The target is a methyltransferase from Acetobacteraceae, or possibly one domain of it: MINSAEYWEKRYKRGRNSGSGSYGRLARFKADVINRVIAETRAASLMDFGCGDGNQLSLMTPLPYVGLDVSRTALAALRARFADQPLYRFLHPDDLPGNLRCDITVSGDVIYHLVEDEVFETYMEDLFQHALRFVVIYSSNHEEPYTGSHIRHRRFTDFIAARFPEWRRVLHIPNPYPWDPARKTETTFSDFHIFAAPAQAGAG

The starting binder is a nanobody: QVQLVESGGGLVQAGGSLRLSCAASGFSISDYNMAWYRQAPGKEREWVAAIRDDGDTTKYADSVKGRFTISRDNAKNTVYLQMNSLKPEDTAVYYCYVFINIVYWGQGTQVTVSA

Backbone model:
Amino acid sequence: MINSAEYWEKRYKRGRNSGSGSYGRLARFKADVINRVIAETRAASLMDFGCGDGNQLSLMTPLPYVGLDVSRTALAALRARFADQPLYRFLHPDDLPGNLRCDITVSGDVIYHLVEDEVFETYMEDLFQHALRFVVIYSSNHEEPYTGSHIRHRRFTDFIAARFPEWRRVLHIPNPYPWDPARKTETTFSDFHIFAAPAQAGAG
Amino acid sequence: QVQLVESGGGLVQAGGSLRLSCAASGFSISDYNMAWYRQAPGKEREWVAAIRDDGDTTKYADSVKGRFTISRDNAKNTVYLQMNSLKPEDTAVYYCYVFINIVYWGQGTQVTVSA
């Protein structure tokens, strides 16, 4: 958390955006999937674990929304950008009440930035704890040796199976823009993985 | 305990007006954004209007802009929806809404707009 948090805070203090994954056709693909999940589940609320600069949010169906980010610089900018949106709240994780819950929690392009084991594990526990019905993850899902960079790929589905065995993956949606290092701004290594809470099977 | 109680619904002719009230208890509305939703028969619940905890920032669904006004009276712990120039398609159950730790709804008040 601390080293990853310092990285993202410095990036936003320098006036940089959330990266290419939050813009262009990659952002539209993410929004299309998230918007469909909102519509099909009739979700009344959504909590976004790593909301970044808000470009992704601007493409989403409006609904009651809680955006979390470790960068207080990004949070201040988000509150200004969406000042006319009474349904949106933006919180630092330290300010997240333990009993605050949303129908859906979302993690988009965050997991592979959580290079510290404790940061990753705490993040994953919070992501599932605050969800009432569904957890939506957009991330890489493979293991490789960590090189010390700001990116660490993990097979997070193994972690979920071990730690949250009652949650079931109900959908896996491959991205249409498979990773190409020659086209970094237009391609992605992330896919969608959608998990349902155990009580969802009984919902009418 | 959190409770929202809507009132002021009824039958009205097209072009008419109604004012809905949402009396809140168990929390102070001055601390939270408040909203109105509505649900017509056979349709999904849809957002109508919202007001920020600052009391002045409001937003409206396109279908009601210029005809509906959301307001609050913090002293009475009450949120209002003034509905003017009503149309038959405004016929619905209207719900008050707040998001505290989870989303809370009132029980709703019926608005029926006759042609």

The site is mostly loops. The nanobody's CDR1 and CDR2 gather around target residues Ala83 to Leu87, while CDR3 lies along target Asn99 to Cys102 and reaches Ser45, Pro64 and Val66. Framework Glu44 forms a salt bridge with target Arg42. Numbering runs sequentially along each chain, without an antibody scheme. All structures and binding changes here are computed rather than measured, and reflect how a structure prediction model rates each interface.

What does Ile100→Trp do in the binder's CDR3? The modelled interaction gets much weaker. Isoleucine only grazes target Arg89 and Leu100, yet with tryptophan the nanobody cannot be placed reliably. Perhaps the large ring disturbs the loop.

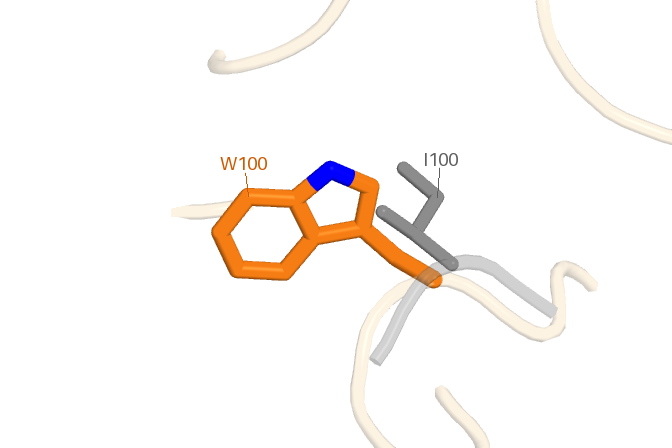
Ile100→Trp, with no target residue near enough to draw; close-ups show the old side chain in gray, the new in orange and any target residues in blue. Here and below, any dashes link polar atoms that lie close in one sampled model; the text follows the consensus of the predictions, so the two can differ.

How about Asn101→His, one position along? This is predicted to be very damaging. Asparagine rests against target Asn99 and shares a backbone hydrogen bond with target Arg101. The mutant has no dependable pose, so poor fit of the ring is only a guess.

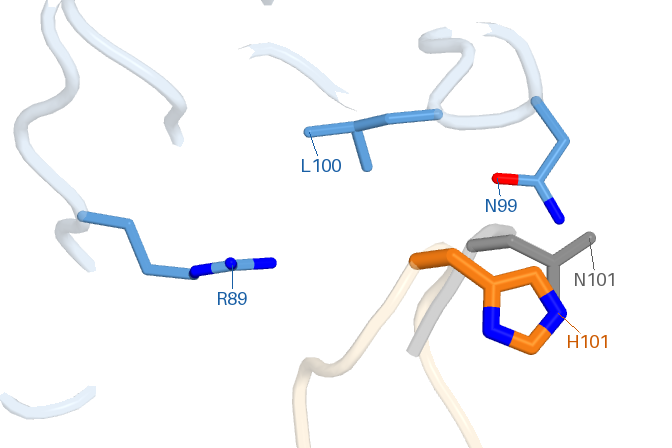
Asn101→His, with target Arg89, Asn99 and Leu100.

What happens with Asn33→Phe + Ile100→Pro? The modelled interaction weakens sharply, and its geometry becomes uncertain. Binder Asn33 hydrogen-bonds to the backbone of target Pro86, which a phenyl ring cannot do, and proline may bend CDR3. Either substitution could be responsible.

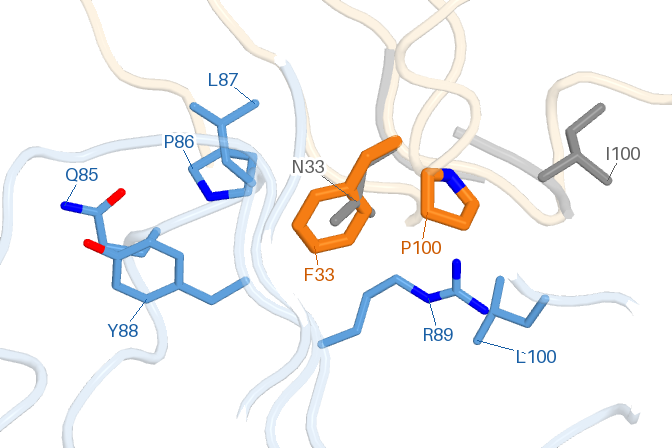
Asn33→Phe + Ile100→Pro laid onto the earlier pose, with target Gln85 to Arg89 and Leu100.

What would you expect from Asn33→Ser? The modelled interaction gets much stronger, and this mutant becomes the incumbent, the design that subsequent mutants build on. Serine keeps the hydrogen bond to target Pro86 without pressing against that residue. Binder Ala35 now meets target Leu87, binder Thr57 meets Pro86, and binder Tyr97 hydrogen-bonds to the backbone of target Ala44. Binder Trp47 and Phe99 lose their contacts with target Leu87 and Pro64, respectively. A smaller side chain seems to let the whole interface resettle.

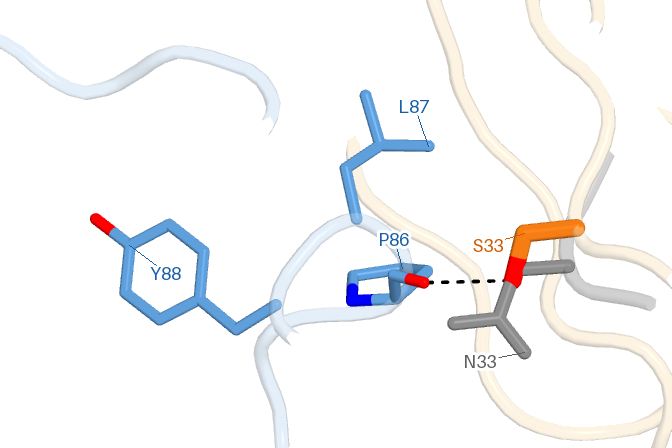
Asn33→Ser, with target Pro86, Leu87 and Tyr88.

Where does Asn101→Arg take us? To a far weaker modelled interaction. The contact with target Asn99 and the backbone bond to target Arg101 both survive, so the contacts do not explain it. Repulsion between the new arginine and the target's is one possibility.

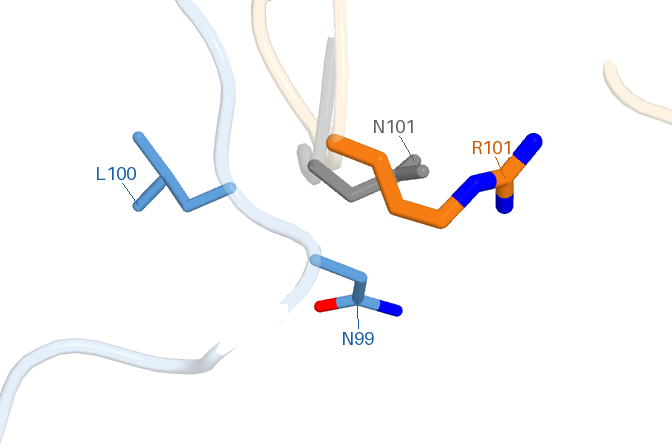
Asn101→Arg, with target Asn99 and Leu100.

How does Ile102→Asp + Val103→Met fare, further along CDR3? The pair is predicted to be highly damaging. In the incumbent, Ile102 brushes target Arg101 and Leu132, and Val103 sits against target Ala44. No reliable complex emerges for the mutant, and the effects of new charge and added length cannot be separated here.

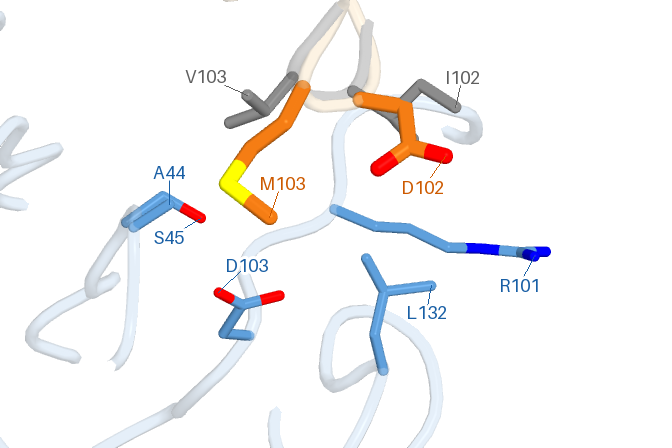
Ile102→Asp + Val103→Met laid onto the earlier pose, with target Ala44, Ser45, Arg101, Asp103 and Leu132.

Back in CDR1, what does Ser33→Asp bring? The modelled interaction gets much weaker, with no trustworthy pose. Serine can donate a hydrogen bond to the backbone carbonyl of target Pro86, as can asparagine. Charged aspartate cannot, and it probably sets negative charge against that oxygen.

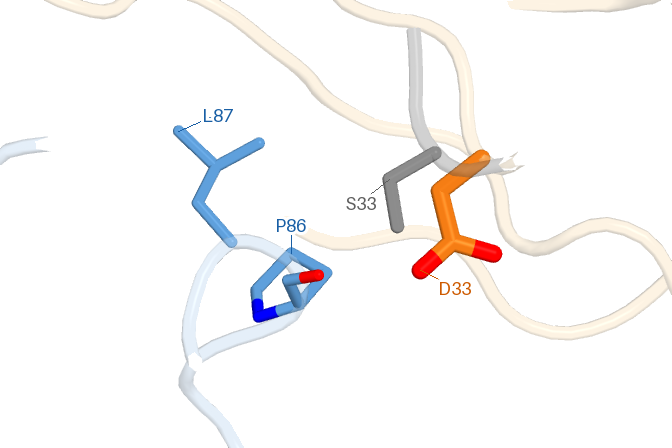
Ser33→Asp, with target Pro86 and Leu87.

And Thr57→Glu + Thr58→Ser in CDR2? Together they are predicted to be severely damaging. Binder Thr57 lies against target Asp84 and Pro86, while Thr58 hardly reaches Pro86. The mutant's placement is uncertain. Glutamate might repel Asp84, but neither substitution is tested alone.

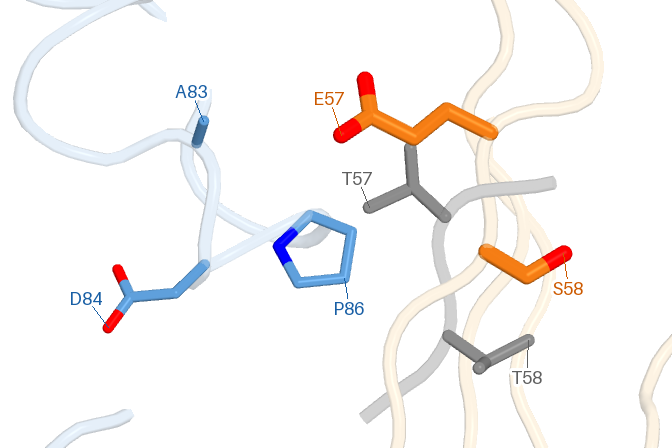
Thr57→Glu + Thr58→Ser, with target Ala83, Asp84 and Pro86.

What follows from Arg52→Met? A large weakening of the modelled interaction, which no longer has a clear geometry. Binder Arg52 hydrogen-bonds to the backbone of target Ala83 and Gln85 and leans on Pro86. Methionine is also long and flexible but has no side-chain donors, so losing those bonds is the likely cost.

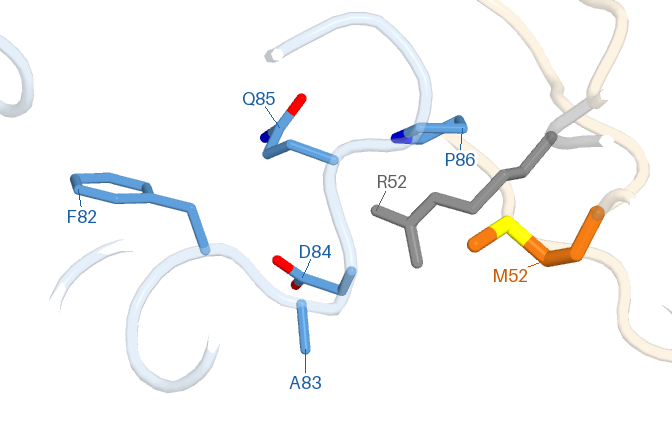
Arg52→Met, with target Phe82 to Pro86.

What about Ile51→Val next door? It is predicted to be tolerated, with essentially no change, and the incumbent stays. Both side chains only skim target Pro86, so removing one carbon plausibly matters little.

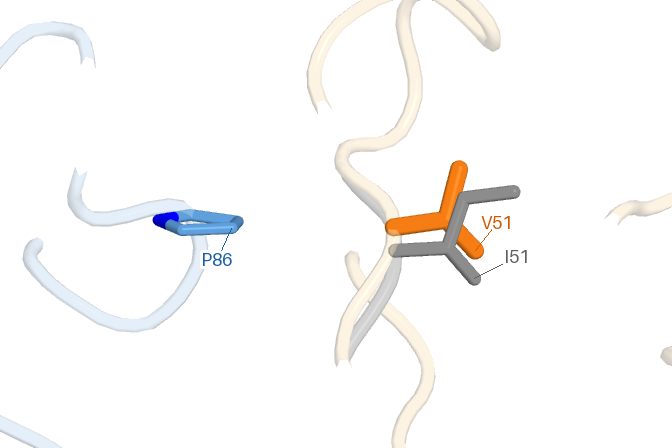
Ile51→Val, with target Pro86.

How does Val103→Met behave by itself? The modelled interaction is far weaker, and the nanobody finds no convincing position. Compact valine fits against target Ala44, where methionine may be too long. This substitution could account for the earlier result with Ile102→Asp, although that does not show the aspartate to be harmless.

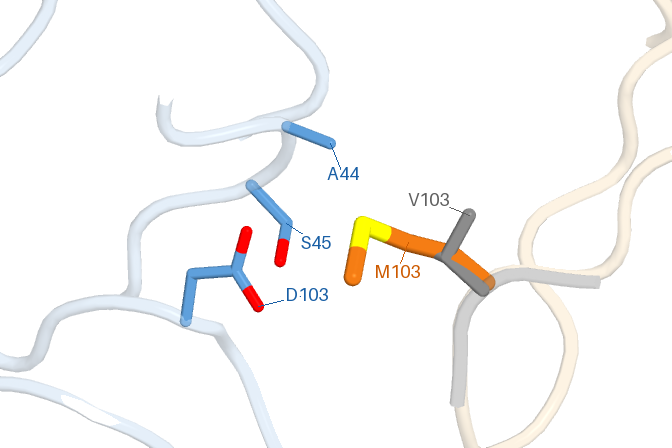
Val103→Met, with target Ala44, Ser45 and Asp103.

What is your guess for Ile102→Tyr? It is predicted to be damaging. Tyrosine, like isoleucine, makes only glancing contact with target Arg101 and Leu132, so the contacts leave the decline unexplained.

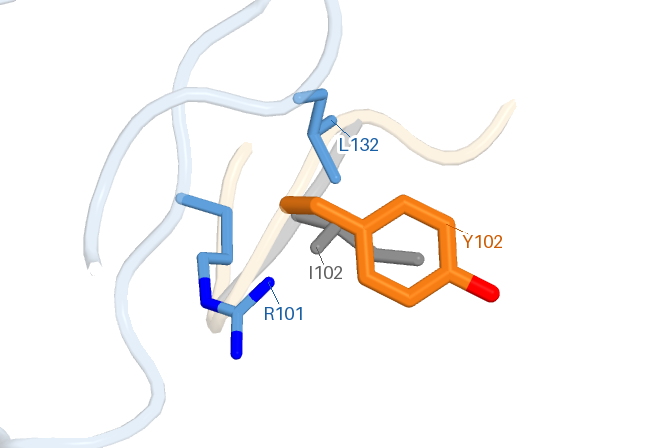
Ile102→Tyr, with target Arg101 and Leu132.

Which way does Ile51→Met + Phe99→Tyr go? The modelled interaction gets weaker. Binder residue 51 stays at the fringe of target Pro86. Tyrosine keeps phenylalanine's contacts with target Ser45, Val66, Leu100, Arg101 and Cys102, and adds a hydrogen bond to the Arg101 backbone. Binder Ile102 also closes onto that arginine, while binder Thr57 leaves Pro86. An extra hydrogen bond evidently guarantees nothing, though we cannot tell which substitution is at fault.

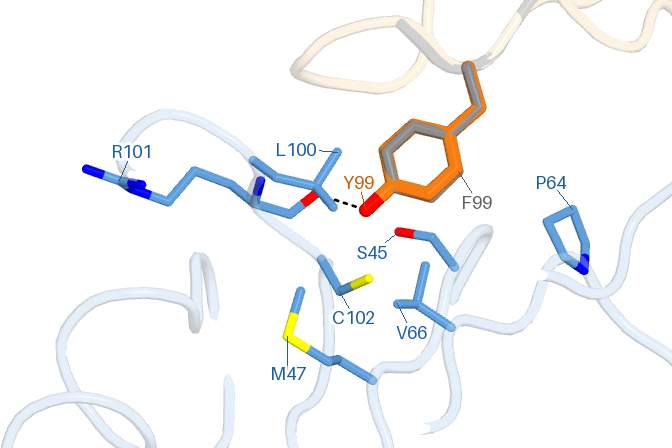
Phe99→Tyr, with target residues including Ser45, Val66, Leu100, Arg101 and Cys102.

What comes of Asn101→Asp + Val103→Thr? The pair is predicted to be advantageous, and both join Ser33 in the incumbent. Aspartate retains the contact with target Asn99 and the backbone bond to target Arg101, and threonine takes valine's place against target Ala44. Elsewhere, binder Thr57 loses touch with Pro86. A short, negative side chain may suit the neighbourhood of target Arg101, consistent with the histidine and arginine results, but the gain belongs to the pair.

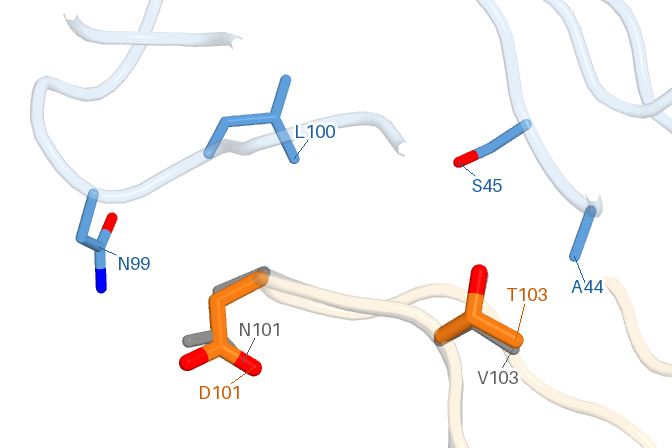
Asn101→Asp + Val103→Thr, with target Ala44, Ser45, Asn99 and Leu100.

How does the interface respond to Phe99→Leu? The modelled interaction becomes much stronger, and leucine is carried forward. Just before the change, phenylalanine touches target Val66, Leu100, Arg101 and Cys102, whereas leucine touches Ser45 and Leu100. Broader contact therefore cannot be the reason. Perhaps a smaller, nonaromatic hydrophobic group lets CDR3 sit more comfortably.

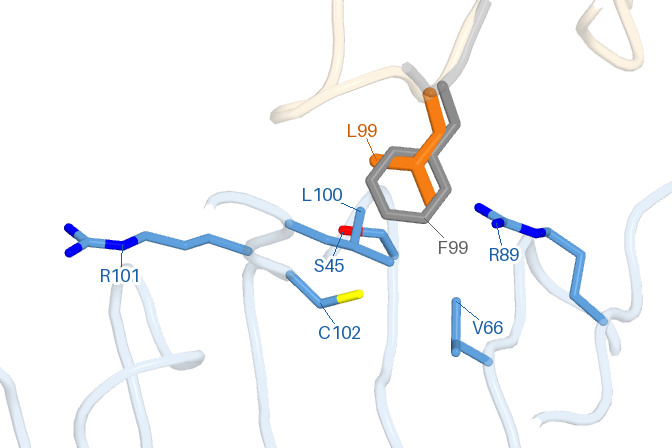
Phe99→Leu, with target Ser45, Val66, Arg89 and Leu100 to Cys102.

What does Ile51→Arg + Arg52→Met do? It is predicted to be very damaging, and no credible pose remains. The side chain that bonds to the backbone of target Ala83 and Gln85 is gone, and an arginine at binder position 51, previously marginal to the interface, apparently cannot stand in. Arg52→Met alone is already costly, so the share of Ile51→Arg is unknown.

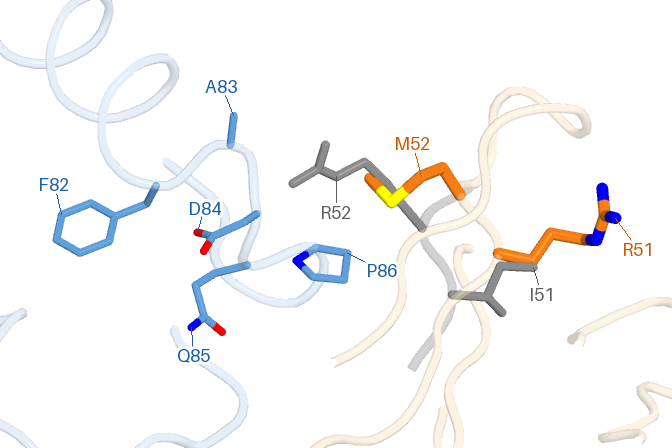
Ile51→Arg + Arg52→Met, with target Phe82 to Pro86.

The best design overall carries Asn33→Ser + Phe99→Leu + Asn101→Asp + Val103→Thr. Its interface is confidently predicted, and its modelled interaction is much stronger than that of the starting nanobody.

Its sequence is: QVQLVESGGGLVQAGGSLRLSCAASGFSISDYSMAWYRQAPGKEREWVAAIRDDGDTTKYADSVKGRFTISRDNAKNTVYLQMNSLKPEDTAVYYCYVLIDITYWGQGTQVTVSA

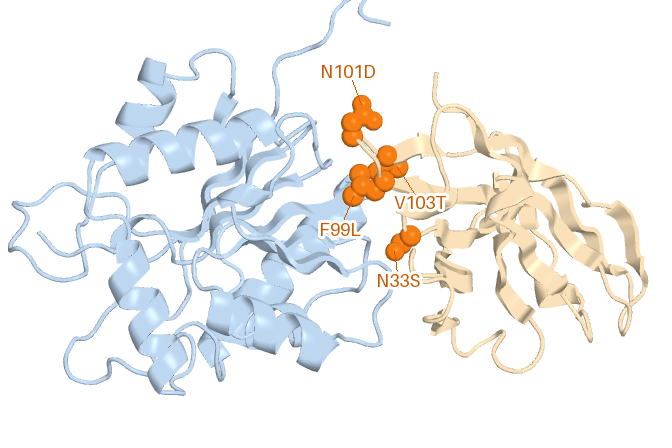
The final complex, with the target in pale blue, the binder in pale orange and the side chains that differ from the start as orange spheres.

So what does this target want from a binder? Around the target's Pro86 loop, the predictions favor hydrogen-bond donors that reach the backbone: a small, neutral serine at binder position 33 and arginine at 52. Binder Ala35 and Ala50 supply small nonpolar surfaces against target Leu87, and binder Thr57 rests on target Asp84. Salt bridges join binder Lys59 to Asp84 and binder Glu44 to target Arg42, though no mutant tests them.

In CDR3, where Tyr97 bonds to the backbone of target Ala44, the predictions favor leucine over an aromatic ring at 99, and isoleucine kept at 100 and 102. They also favor aspartate at 101, pairing backbones with target Arg101, in combination with compact threonine at 103.

The predictions argue against aspartate at binder position 33, methionine at 52 or 103, tryptophan at 100, histidine or arginine at 101 and tyrosine at 102. Every mutant that enlarges a CDR3 side chain weakens the modelled interaction, even where the original residue scarcely meets the target.